Designing a minibinder against a Kitasatospora anti-sigma factor antagonist

The target is an anti-sigma factor antagonist from an unclassified Kitasatospora.

Target sequence: MFNAHMGRVGPGVVVLALEGELDYHSVVQVDEALAAVQEDGPVNVLIADCAALDYCDSTGVSALIRCYTAVQGAGGSFRIAEIPANLGRMFEITGLSSLFTCHDTVAAALKDVAAQAGDGSDEAGAAVPSELTEEGQWR

Starting binder, 74 residues: HKFSFSDLSKNEKKIEKILFALDLLDEFEKYKKRNGGLDSKEFDRLAENFVARLSPFYDSEILEKFLKYLKEQQ

This is the structural model for those sequences.
Amino acid sequence: MFNAHMGRVGPGVVVLALEGELDYHSVVQVDEALAAVQEDGPVNVLIADCAALDYCDSTGVSALIRCYTAVQGAGGSFRIAEIPANLGRMFEITGLSSLFTCHDTVAAALKDVAAQAGDGSDEAGAAVPSELTEEGQWR
Amino acid sequence: HKFSFSDLSKNEKKIEKILFALDLLDEFEKYKKRNGGLDSKEFDRLAENFVARLSPFYDSEILEKFLKYLKEQQ
């Protein structure tokens, strides 16, 4: 049995707790949970909590990549906490470990998010189109 | 930090490569389950074919890590 439980733990900060086996039969529940969270309100940070994740195959990892893409595409960041060792090896060999920000625990992820929010406030005021206009020229 | 178009393009290319590798891993797992496990010769042939399909995207060091990973799943 698989469950994806979402909890909003701060303004724009969501924890998605993954429980059980994430595979071909269950990945739709992750997609649905993400859609519900994004419909509910802004998602500046999404933390996938893997502490209760018993199994995750390549199809399950593809669902995590969809979470990353959706959150990053909306201007947020995606984090993973408590990665099982076998999943971490798959992340490393495929190159995902350089893409996903990983933490030992949800508490560590939340602490990092709180620290960045304090630093990031100055940069938020400079919402300069990071040279979209300069790079708008297509080749 | 702000996103730039160049940052998205770099990540998009990396994601495409990773998704291709994940599809091949899934294909390998399905073959293993359907056949009830692989003998040593069938495993080597399948793993070598899998690794060969990844060679445009990964250097030889990483390809050896993929092969080791597949052997650990047997």
């Amino acid at each position: 049995m698989f469950n994806a439980h979402m909890g909003r733990v701060g303004p724009g900060v969501v924890v998605l707790a993954l429980e059980g086996e994430l595979d071909y039969h269950s990945v739709v529940q992750v997609d649905e949970a993400l859609a519900a969270v994004q419909e509910d309100g802004p998602v500046n940070v999404l933390i996938a909590d893997c502490a209760a994740l018993d199994y995750c195959d390549s199809t399950g990892v593809s669902a995590l990549i969809r979470c990353y893409t959706a959150v990053q595409g909306a201007g947020g960041s995606f984090r993973i906490a408590e990665i099982p060792a076998n999943l971490g090896r798959m992340f490393e060999i495929t190159g995902l470990s350089s893409l996903f920000t990983c933490h030992d625990t949800v508490a560590a992820a939340l602490k990092d998010v709180a620290a960045q929010a304090g630093d990031g406030s100055d940069e938020a005021g400079a919402a300069v189109p990071s040279e979209l206009t300069e790079e708008g020229q297509w080749r | 930090h702000k996103f730039s178009f160049s940052d998205l393009s770099k990540n998009e290319k990396k994601i495409e490569k990773i998704l291709f590798a994940l599809d091949l891993l899934d294909e390998f797992e399905k073959y293993k389950k359907r056949n009830g496990g692989l003998d040593s010769k069938e495993f080597d042939r399948l793993a070598e074919n899998f690794v060969a399909r990844l060679s445009p995207f990964y250097d030889s060091e990483i390809l050896e890590k993929f092969l080791k990973y597949l052997k650990e799943q047997q």

All structures and binding outcomes here are computed predictions, and none has been measured.

Step 1. True or false: substituting Ser6Asn and Phe66His in the starting binder, the current lead, weakens predicted binding? Result: True, and by a large margin. In the lead, Phe66 of the binder's third helix rests against target Ile93 and Thr94, while Ser6 sits in a loop with no lasting contact. The variant cannot be placed reliably on the target. A more polar ring at a greasy contact is the likelier cause, though the two substitutions are not separated.

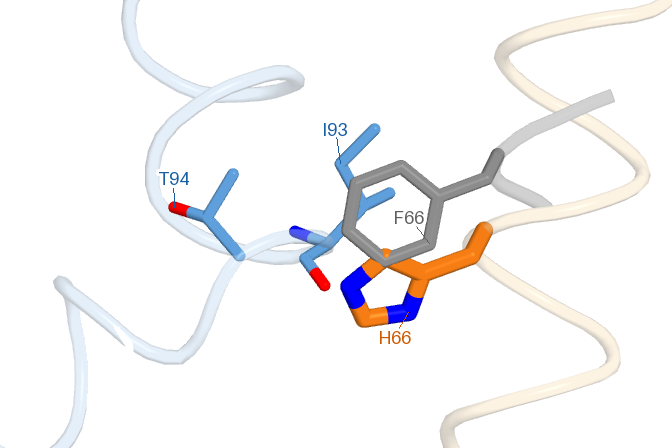
Phe66His beside target Ile93 and Thr94, with the old side chain gray, the new one orange and target residues blue. Here and below, any dashes link polar atoms that lie close in one sampled model; a bond that most other predictions lack is treated as absent in the text.

Step 2. Is it true that Lys2Arg, Lys14Tyr and Lys65Glu would leave predicted binding unaffected? Result: Yes, essentially, so the lead stays. In the binder's first helix, Tyr14 keeps the lysine's hydrogen bond to target Ser98 and trades contact with Leu99 for packing and a hydrogen bond at the Gly95 backbone. Binder Glu65 leans more fully on target Ile93, and position 2 stays out of contact. The binder shifts, bringing its Lys68 near the like-charged target Arg89, so gains and costs may cancel.

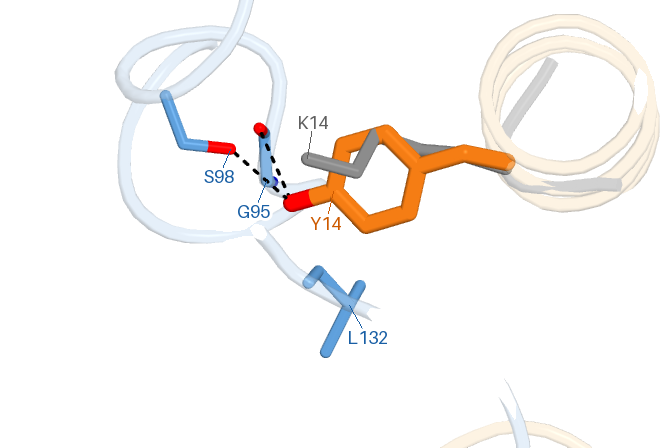
Lys14Tyr with target Gly95, Ser98 and Leu132, the old binder overlaid on the new pose.

Step 3. Should the combination of Phe3Leu, Leu19Trp and Glu72Asp be avoided? Result: Yes, predicted binding drops. Binder Trp19 keeps the leucine's contacts with target Ser62 and Ile65 and also reaches Arg66, but the backbone hydrogen bond from binder Leu22 to target Ser58 disappears. Binder Asp72 preserves the salt bridge to target Arg89, and Leu3 only grazes target Gly75. The bulky tryptophan may unsettle the first helix, although it is not tested alone.

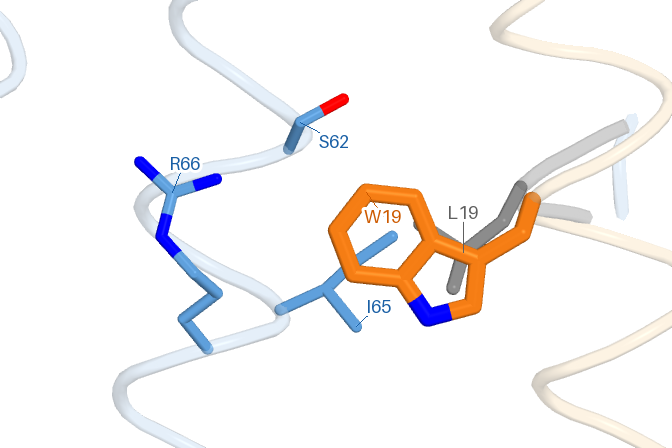
Leu19Trp with target Ser62, Ile65 and Arg66.

Step 4. Is binding impaired by Phe3Gln and Ile15Leu? Result: No, it is predicted to be preserved, and the lead is unchanged. Binder Ile15 lies against target Tyr68 and Leu99, whereas Leu15 lies against Ile65 and Leu99. One hydrophobic partner replaces another, which suggests that this patch accepts either aliphatic shape. Binder position 3 has no lasting contact in either form.

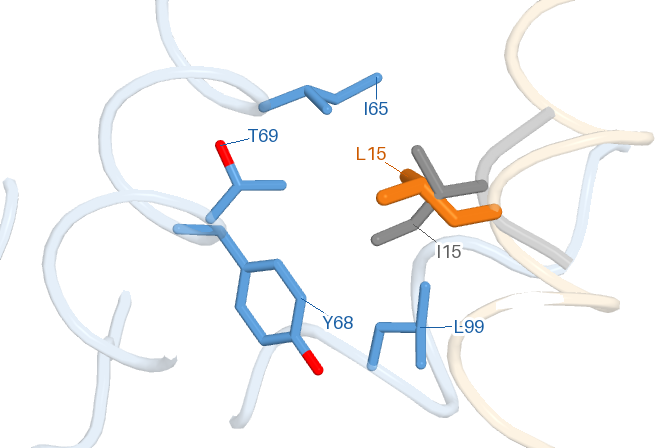
Ile15Leu among target Ile65, Tyr68, Thr69 and Leu99.

Step 5. Does the Phe3Glu variant show enhanced affinity over the current lead? Result: No, predicted affinity is comparable. Neither side chain engages the target from this binder loop. The backbone hydrogen bond between binder Leu22 and target Ser58 vanishes here too, so its loss alone probably does not explain step 3.

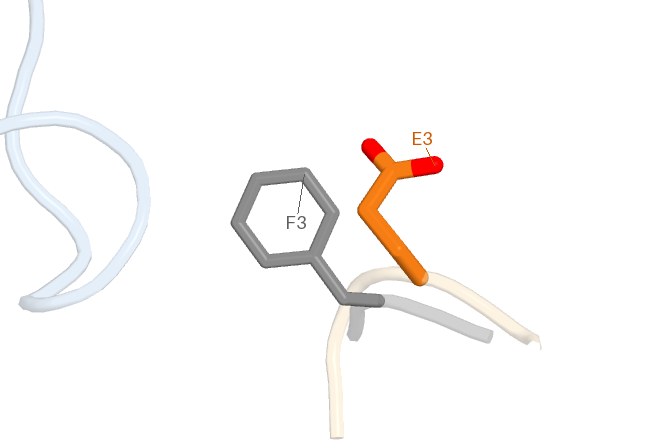
Phe3Glu, with no target residue close enough to draw.

Step 6. How would you characterise the effect of Lys2Pro and Tyr69Met? Result: Neutral, with predicted binding about the same. Tyr69, in the binder's third helix, covers target Met90 and Ile93, while Met69 holds only Ile93. A flexible hydrophobic chain seems able to stand in for the ring. Pro2, like the lysine before it, stays clear of the target.

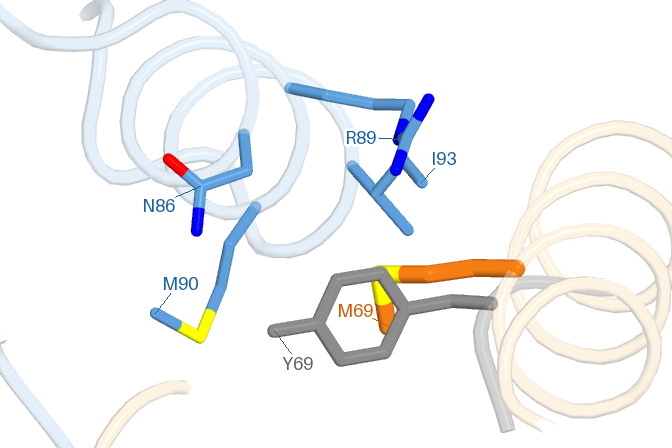
Tyr69Met near target Asn86, Arg89, Met90 and Ile93.

Step 7. True or false: His1Asn, Phe3His and Tyr69Leu together make a weaker binder? Result: False, predicted binding barely shifts. Binder Leu69 gives up target Met90 and keeps Ile93, just as methionine does, suggesting that Ile93 is the more important partner. Binder positions 1 and 3 form no lasting contacts before or after.

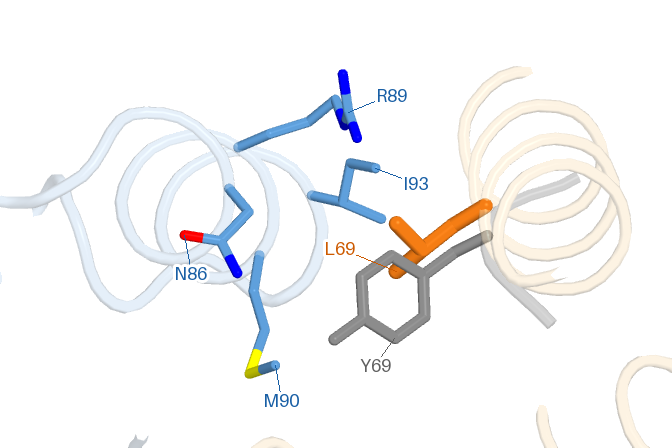
Tyr69Leu near target Asn86, Arg89, Met90 and Ile93.

Step 8. Is it true that Asn11Leu, Lys65Phe and Tyr69Leu would leave binding unaffected? Result: No, it is predicted to drop, and the binder sits in a different pose. Binder Leu11 cannot make the asparagine's hydrogen bond to target Tyr68 and only brushes Ile65. Binder Phe65 loses the lysine's slight touch on target Ile93, and Leu69 now merely skims Arg89 and Ile93. Since Tyr69Leu is tolerated in step 7, suspicion falls on the other two substitutions or on the combination.

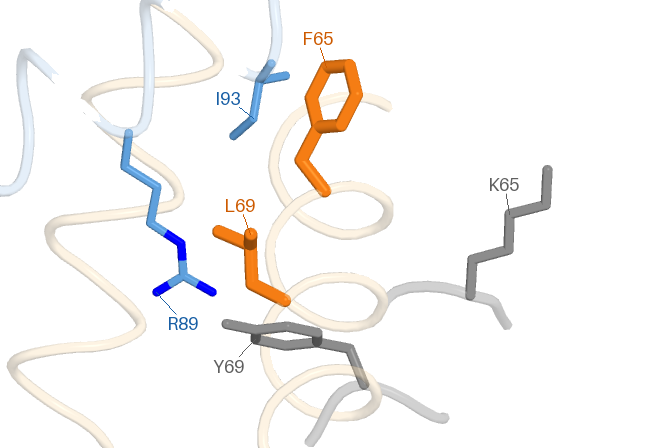
Tyr69Leu and Lys65Phe with target Arg89 and Ile93, the old binder overlaid on the new pose.

Step 9. Should Ser4Pro be avoided? Result: Not necessarily, as it is predicted to be neutral and is simply not carried forward. Proline restricts the backbone, but this binder loop position has no lasting target contact with either residue, so there seems to be little to disturb.

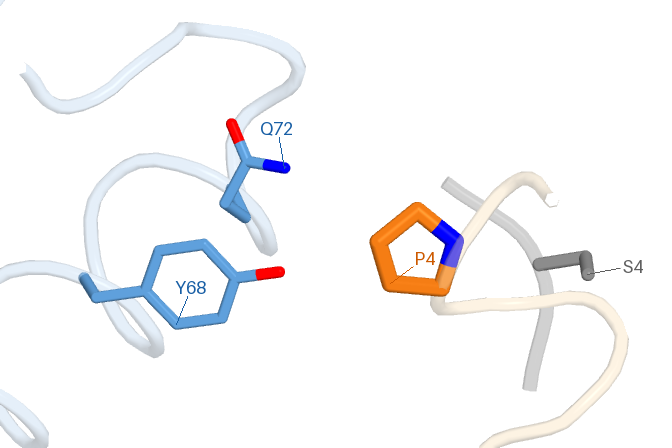
Ser4Pro with target Tyr68 and Gln72, the old binder overlaid on the new pose.

Step 10. Is binding impaired by Phe66Met? Result: Yes, predicted binding is impaired. Binder Phe66 spans target Ile93 and Thr94, but Met66 reaches only Ile93, and binder Leu22 loses its backbone hydrogen bond to target Ser58. In this setting, the slimmer chain seems to cover the patch less well than the ring.

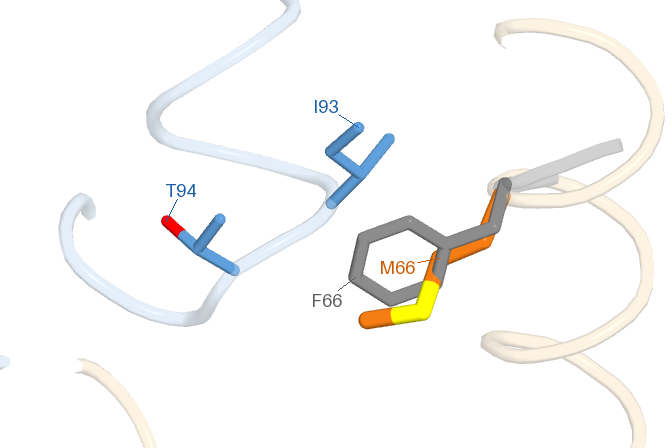
Phe66Met beside target Ile93 and Thr94.

Step 11. Does the variant with Asn11Glu and Asp23Met show enhanced affinity over the current lead? Result: Yes, predicted affinity is enhanced, and it becomes the current lead. Binder Glu11 keeps the hydrogen bond to target Tyr68, and its longer chain also lies against that residue. Binder Met23 lightly touches target Ser58, where the aspartate had no lasting contact, and binder Asp26 gains packing on the same serine. Removing a negative charge from this part of the helix, which faces the region of target Asp57, may also help, but neither substitution can take sole credit.

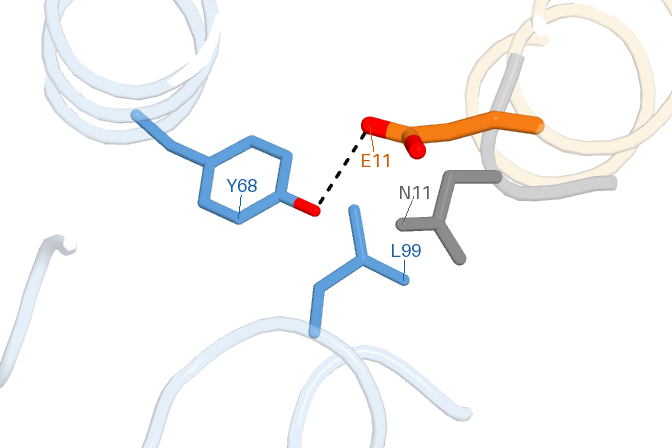
Asn11Glu with target Tyr68 and Leu99.

Step 12. How would you characterise the effect of Lys14Leu and Phe66Met on this lead? Result: Neutral, with predicted binding essentially unaltered, so neither is kept. Binder Leu14 gives up the hydrogen bond to target Ser98 for a faint touch. Met66 this time contacts both target Ile93 and Thr94, and binder Leu22 also reaches Thr94. Set beside step 10, this suggests that methionine can serve when the patch stays covered.

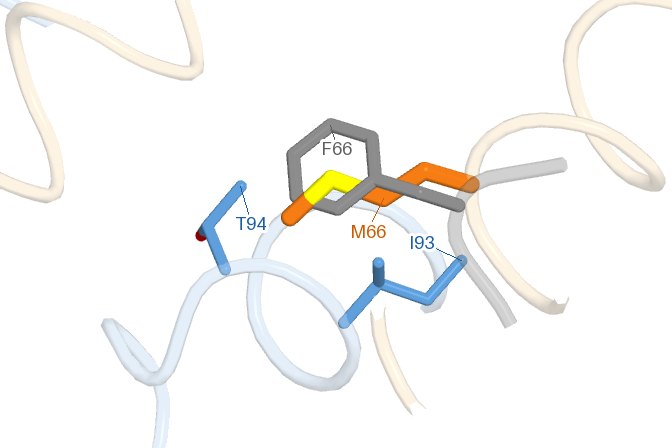
Phe66Met, in the variant with Lys14Leu, beside target Ile93 and Thr94.

Step 13. True or false: Tyr69Arg makes the current lead a weaker binder? Result: True, it is predicted to become weaker. In this lead, binder Tyr69 lies against target Arg89 and Ile93. Arg69 still finds hydrophobic partners in target Met90 and Ile93, but places a positive charge next to Arg89, and binder Asp26 loses its packing on target Ser58. Repulsion is the probable cause, since uncharged methionine and leucine can be tolerated here.

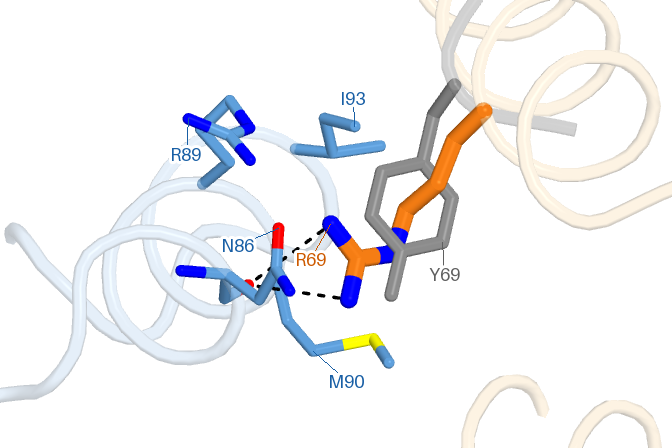
Tyr69Arg near target Asn86, Arg89, Met90 and Ile93.

Step 14. Is it true that Glu11Trp, Ile62Phe and Glu72Gln would leave binding unaffected? Result: No, it is predicted to fall steeply. Binder Trp11 lies against target Tyr68 and Leu99 but loses the hydrogen bond to Tyr68. Binder Phe62 makes only glancing contact, as the isoleucine did, and uncharged Gln72 loses the slight contact with target Arg89. Hydrogen bonds from binder Lys14 to target Ser98 and binder Tyr58 to the target Thr94 backbone also go, as does packing of binder Ile15 on target Leu99. New contacts at binder Leu22 and Asp26 apparently cannot offset such scattered losses.

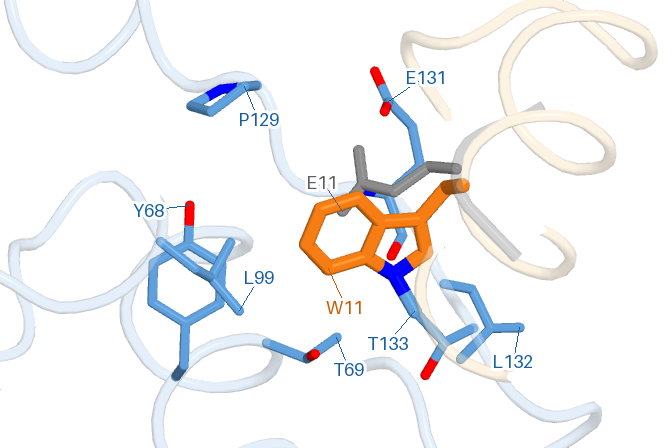
Glu11Trp with target residues including Tyr68, Thr69 and Leu99, the old binder overlaid on the new pose.

Step 15. Should the combination of Ile15Gln, Tyr58Phe and Lys65Met be avoided? Result: Yes, predicted binding drops sharply, and no dependable pose emerges. Binder Gln15 puts a polar amide where isoleucine nestles against target Ile65 and Leu99. Binder Phe58 lacks the hydroxyl that lets the loop tyrosine bond to the target Thr94 backbone, and Met65 replaces a lysine resting on target Ile93. The first two are plausible culprits, but the blame cannot be divided.

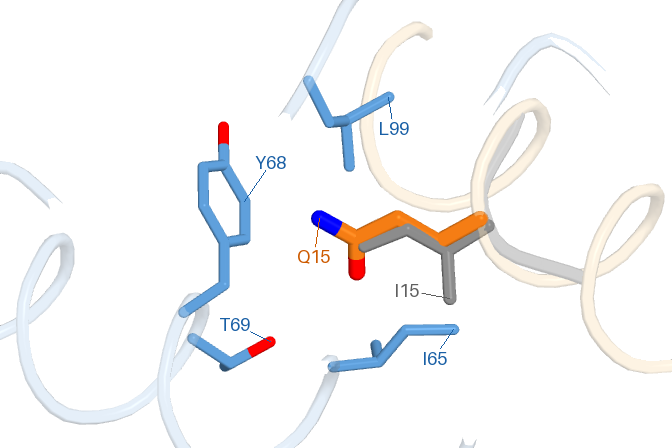
Ile15Gln among target Ile65, Tyr68, Thr69 and Leu99.

Step 16. Is binding impaired by Leu22Ala, Leu25Ile and Glu72Asp? Result: Not at all, it is predicted to be enhanced, and this variant becomes the current lead. Binder Ala22 keeps target Ser58 and Val61 but releases Met90, while Ile25 only grazes Met90 and Thr94 where leucine packed on Met90. Binder Asp72 turns a faint contact with target Arg89 into packing and a salt bridge. Binder Lys14 gains further contact with target Ser98, and binder Ile18 with target Leu99. Less bulk may let the first helix settle better. Glu72Asp also appears in the weaker variant of step 3, so it guarantees no gain by itself.

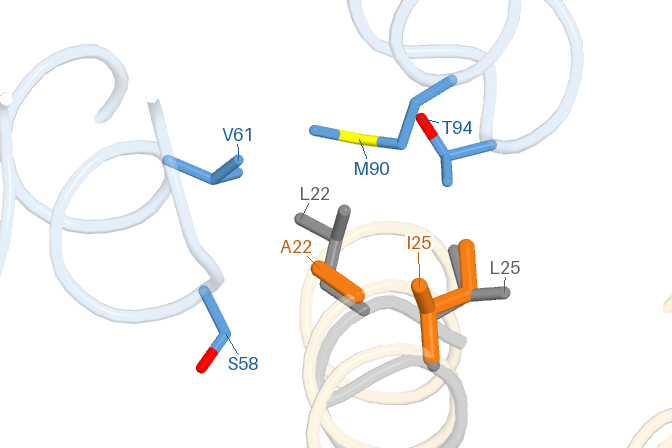
Leu22Ala and Leu25Ile with target Ser58, Val61, Met90 and Thr94.

Step 17. Does the Asp26Glu variant show enhanced affinity over the current lead? Result: No, predicted affinity is diminished. Both binder residues sit near the like-charged target Asp57 and hydrogen bond to the side chain and backbone of target Ser58, but glutamate no longer packs against that serine. Further along the helix, binder Glu11 loses target Leu99 and binder Lys14 loses part of its hold on target Ser98. The extra methylene may nudge the whole helix out of its best seat.

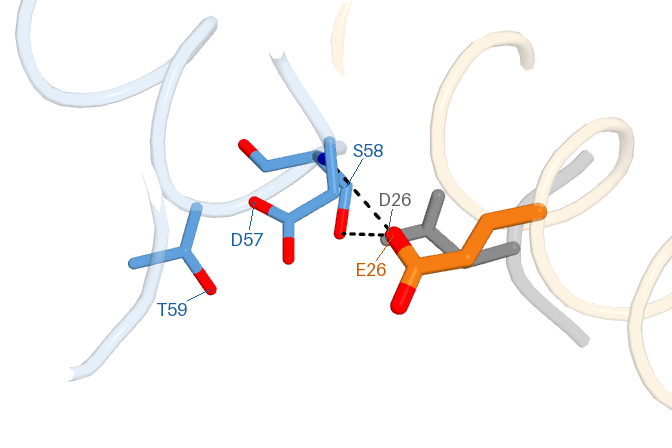
Asp26Glu with target Asp57, Ser58 and Thr59.

Step 18. How would you characterise the effect of Arg53Lys? Result: Favourable, as predicted binding improves, and the substitution is kept. Position 53 lies in the binder's second helix, and neither positively charged residue makes lasting contact with the target. The contacts do not explain this gain.

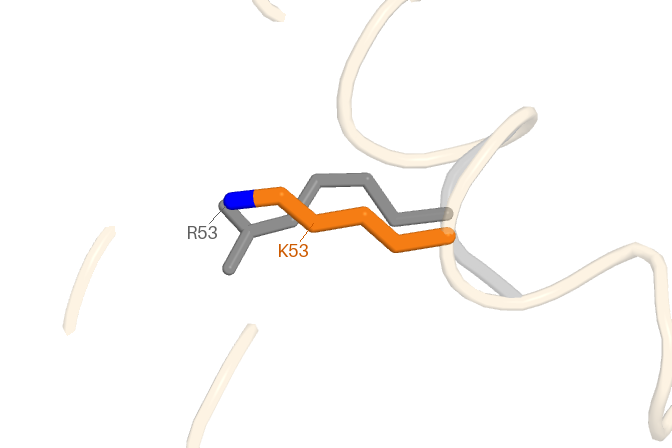
Arg53Lys, with no target residue close enough to draw.

The best design overall carries Asn11Glu, Leu22Ala, Asp23Met, Leu25Ile, Arg53Lys and Glu72Asp. Its interface is modelled with confidence, and it is predicted to bind far better than the starting binder.

Final sequence: HKFSFSDLSKEEKKIEKILFAAMLIDEFEKYKKRNGGLDSKEFDRLAENFVAKLSPFYDSEILEKFLKYLKDQQ

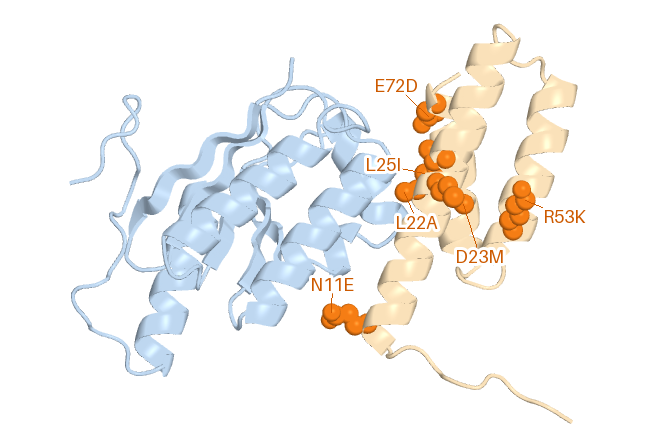
The final complex, with the target pale blue, the binder pale orange and side chains that differ from the start as orange spheres.

What does this target want from a binder? The predictions favour a hydrophobic face with polar anchors around it. Along the binder's first helix, aliphatic residues at 15, 18 and 19 cover target Val61, Ile65, Leu96 and Leu99, and a small alanine at 22 fits against target Ser58 and Val61. Glutamate at binder position 11 bonds to target Tyr68, and aspartate is preferred to glutamate at 26 for holding target Ser58. Binder position 14 is more forgiving.

Around target Ile93 and Thr94, the predictions favour keeping binder Tyr58 with its hydrogen bond, phenylalanine at 66 and an uncharged, hydrophobic residue at 69, with an acid at 72 to pair with target Arg89. The binder's first few residues tolerate varied substitutions. The clearest thing to avoid is a positive charge at binder position 69. With less certainty, because they appear only in combinations, the predictions also disfavour polar residues at binder positions 15 and 66, tryptophan at 19, and hydrophobic replacements at 11 that give up the bond to target Tyr68.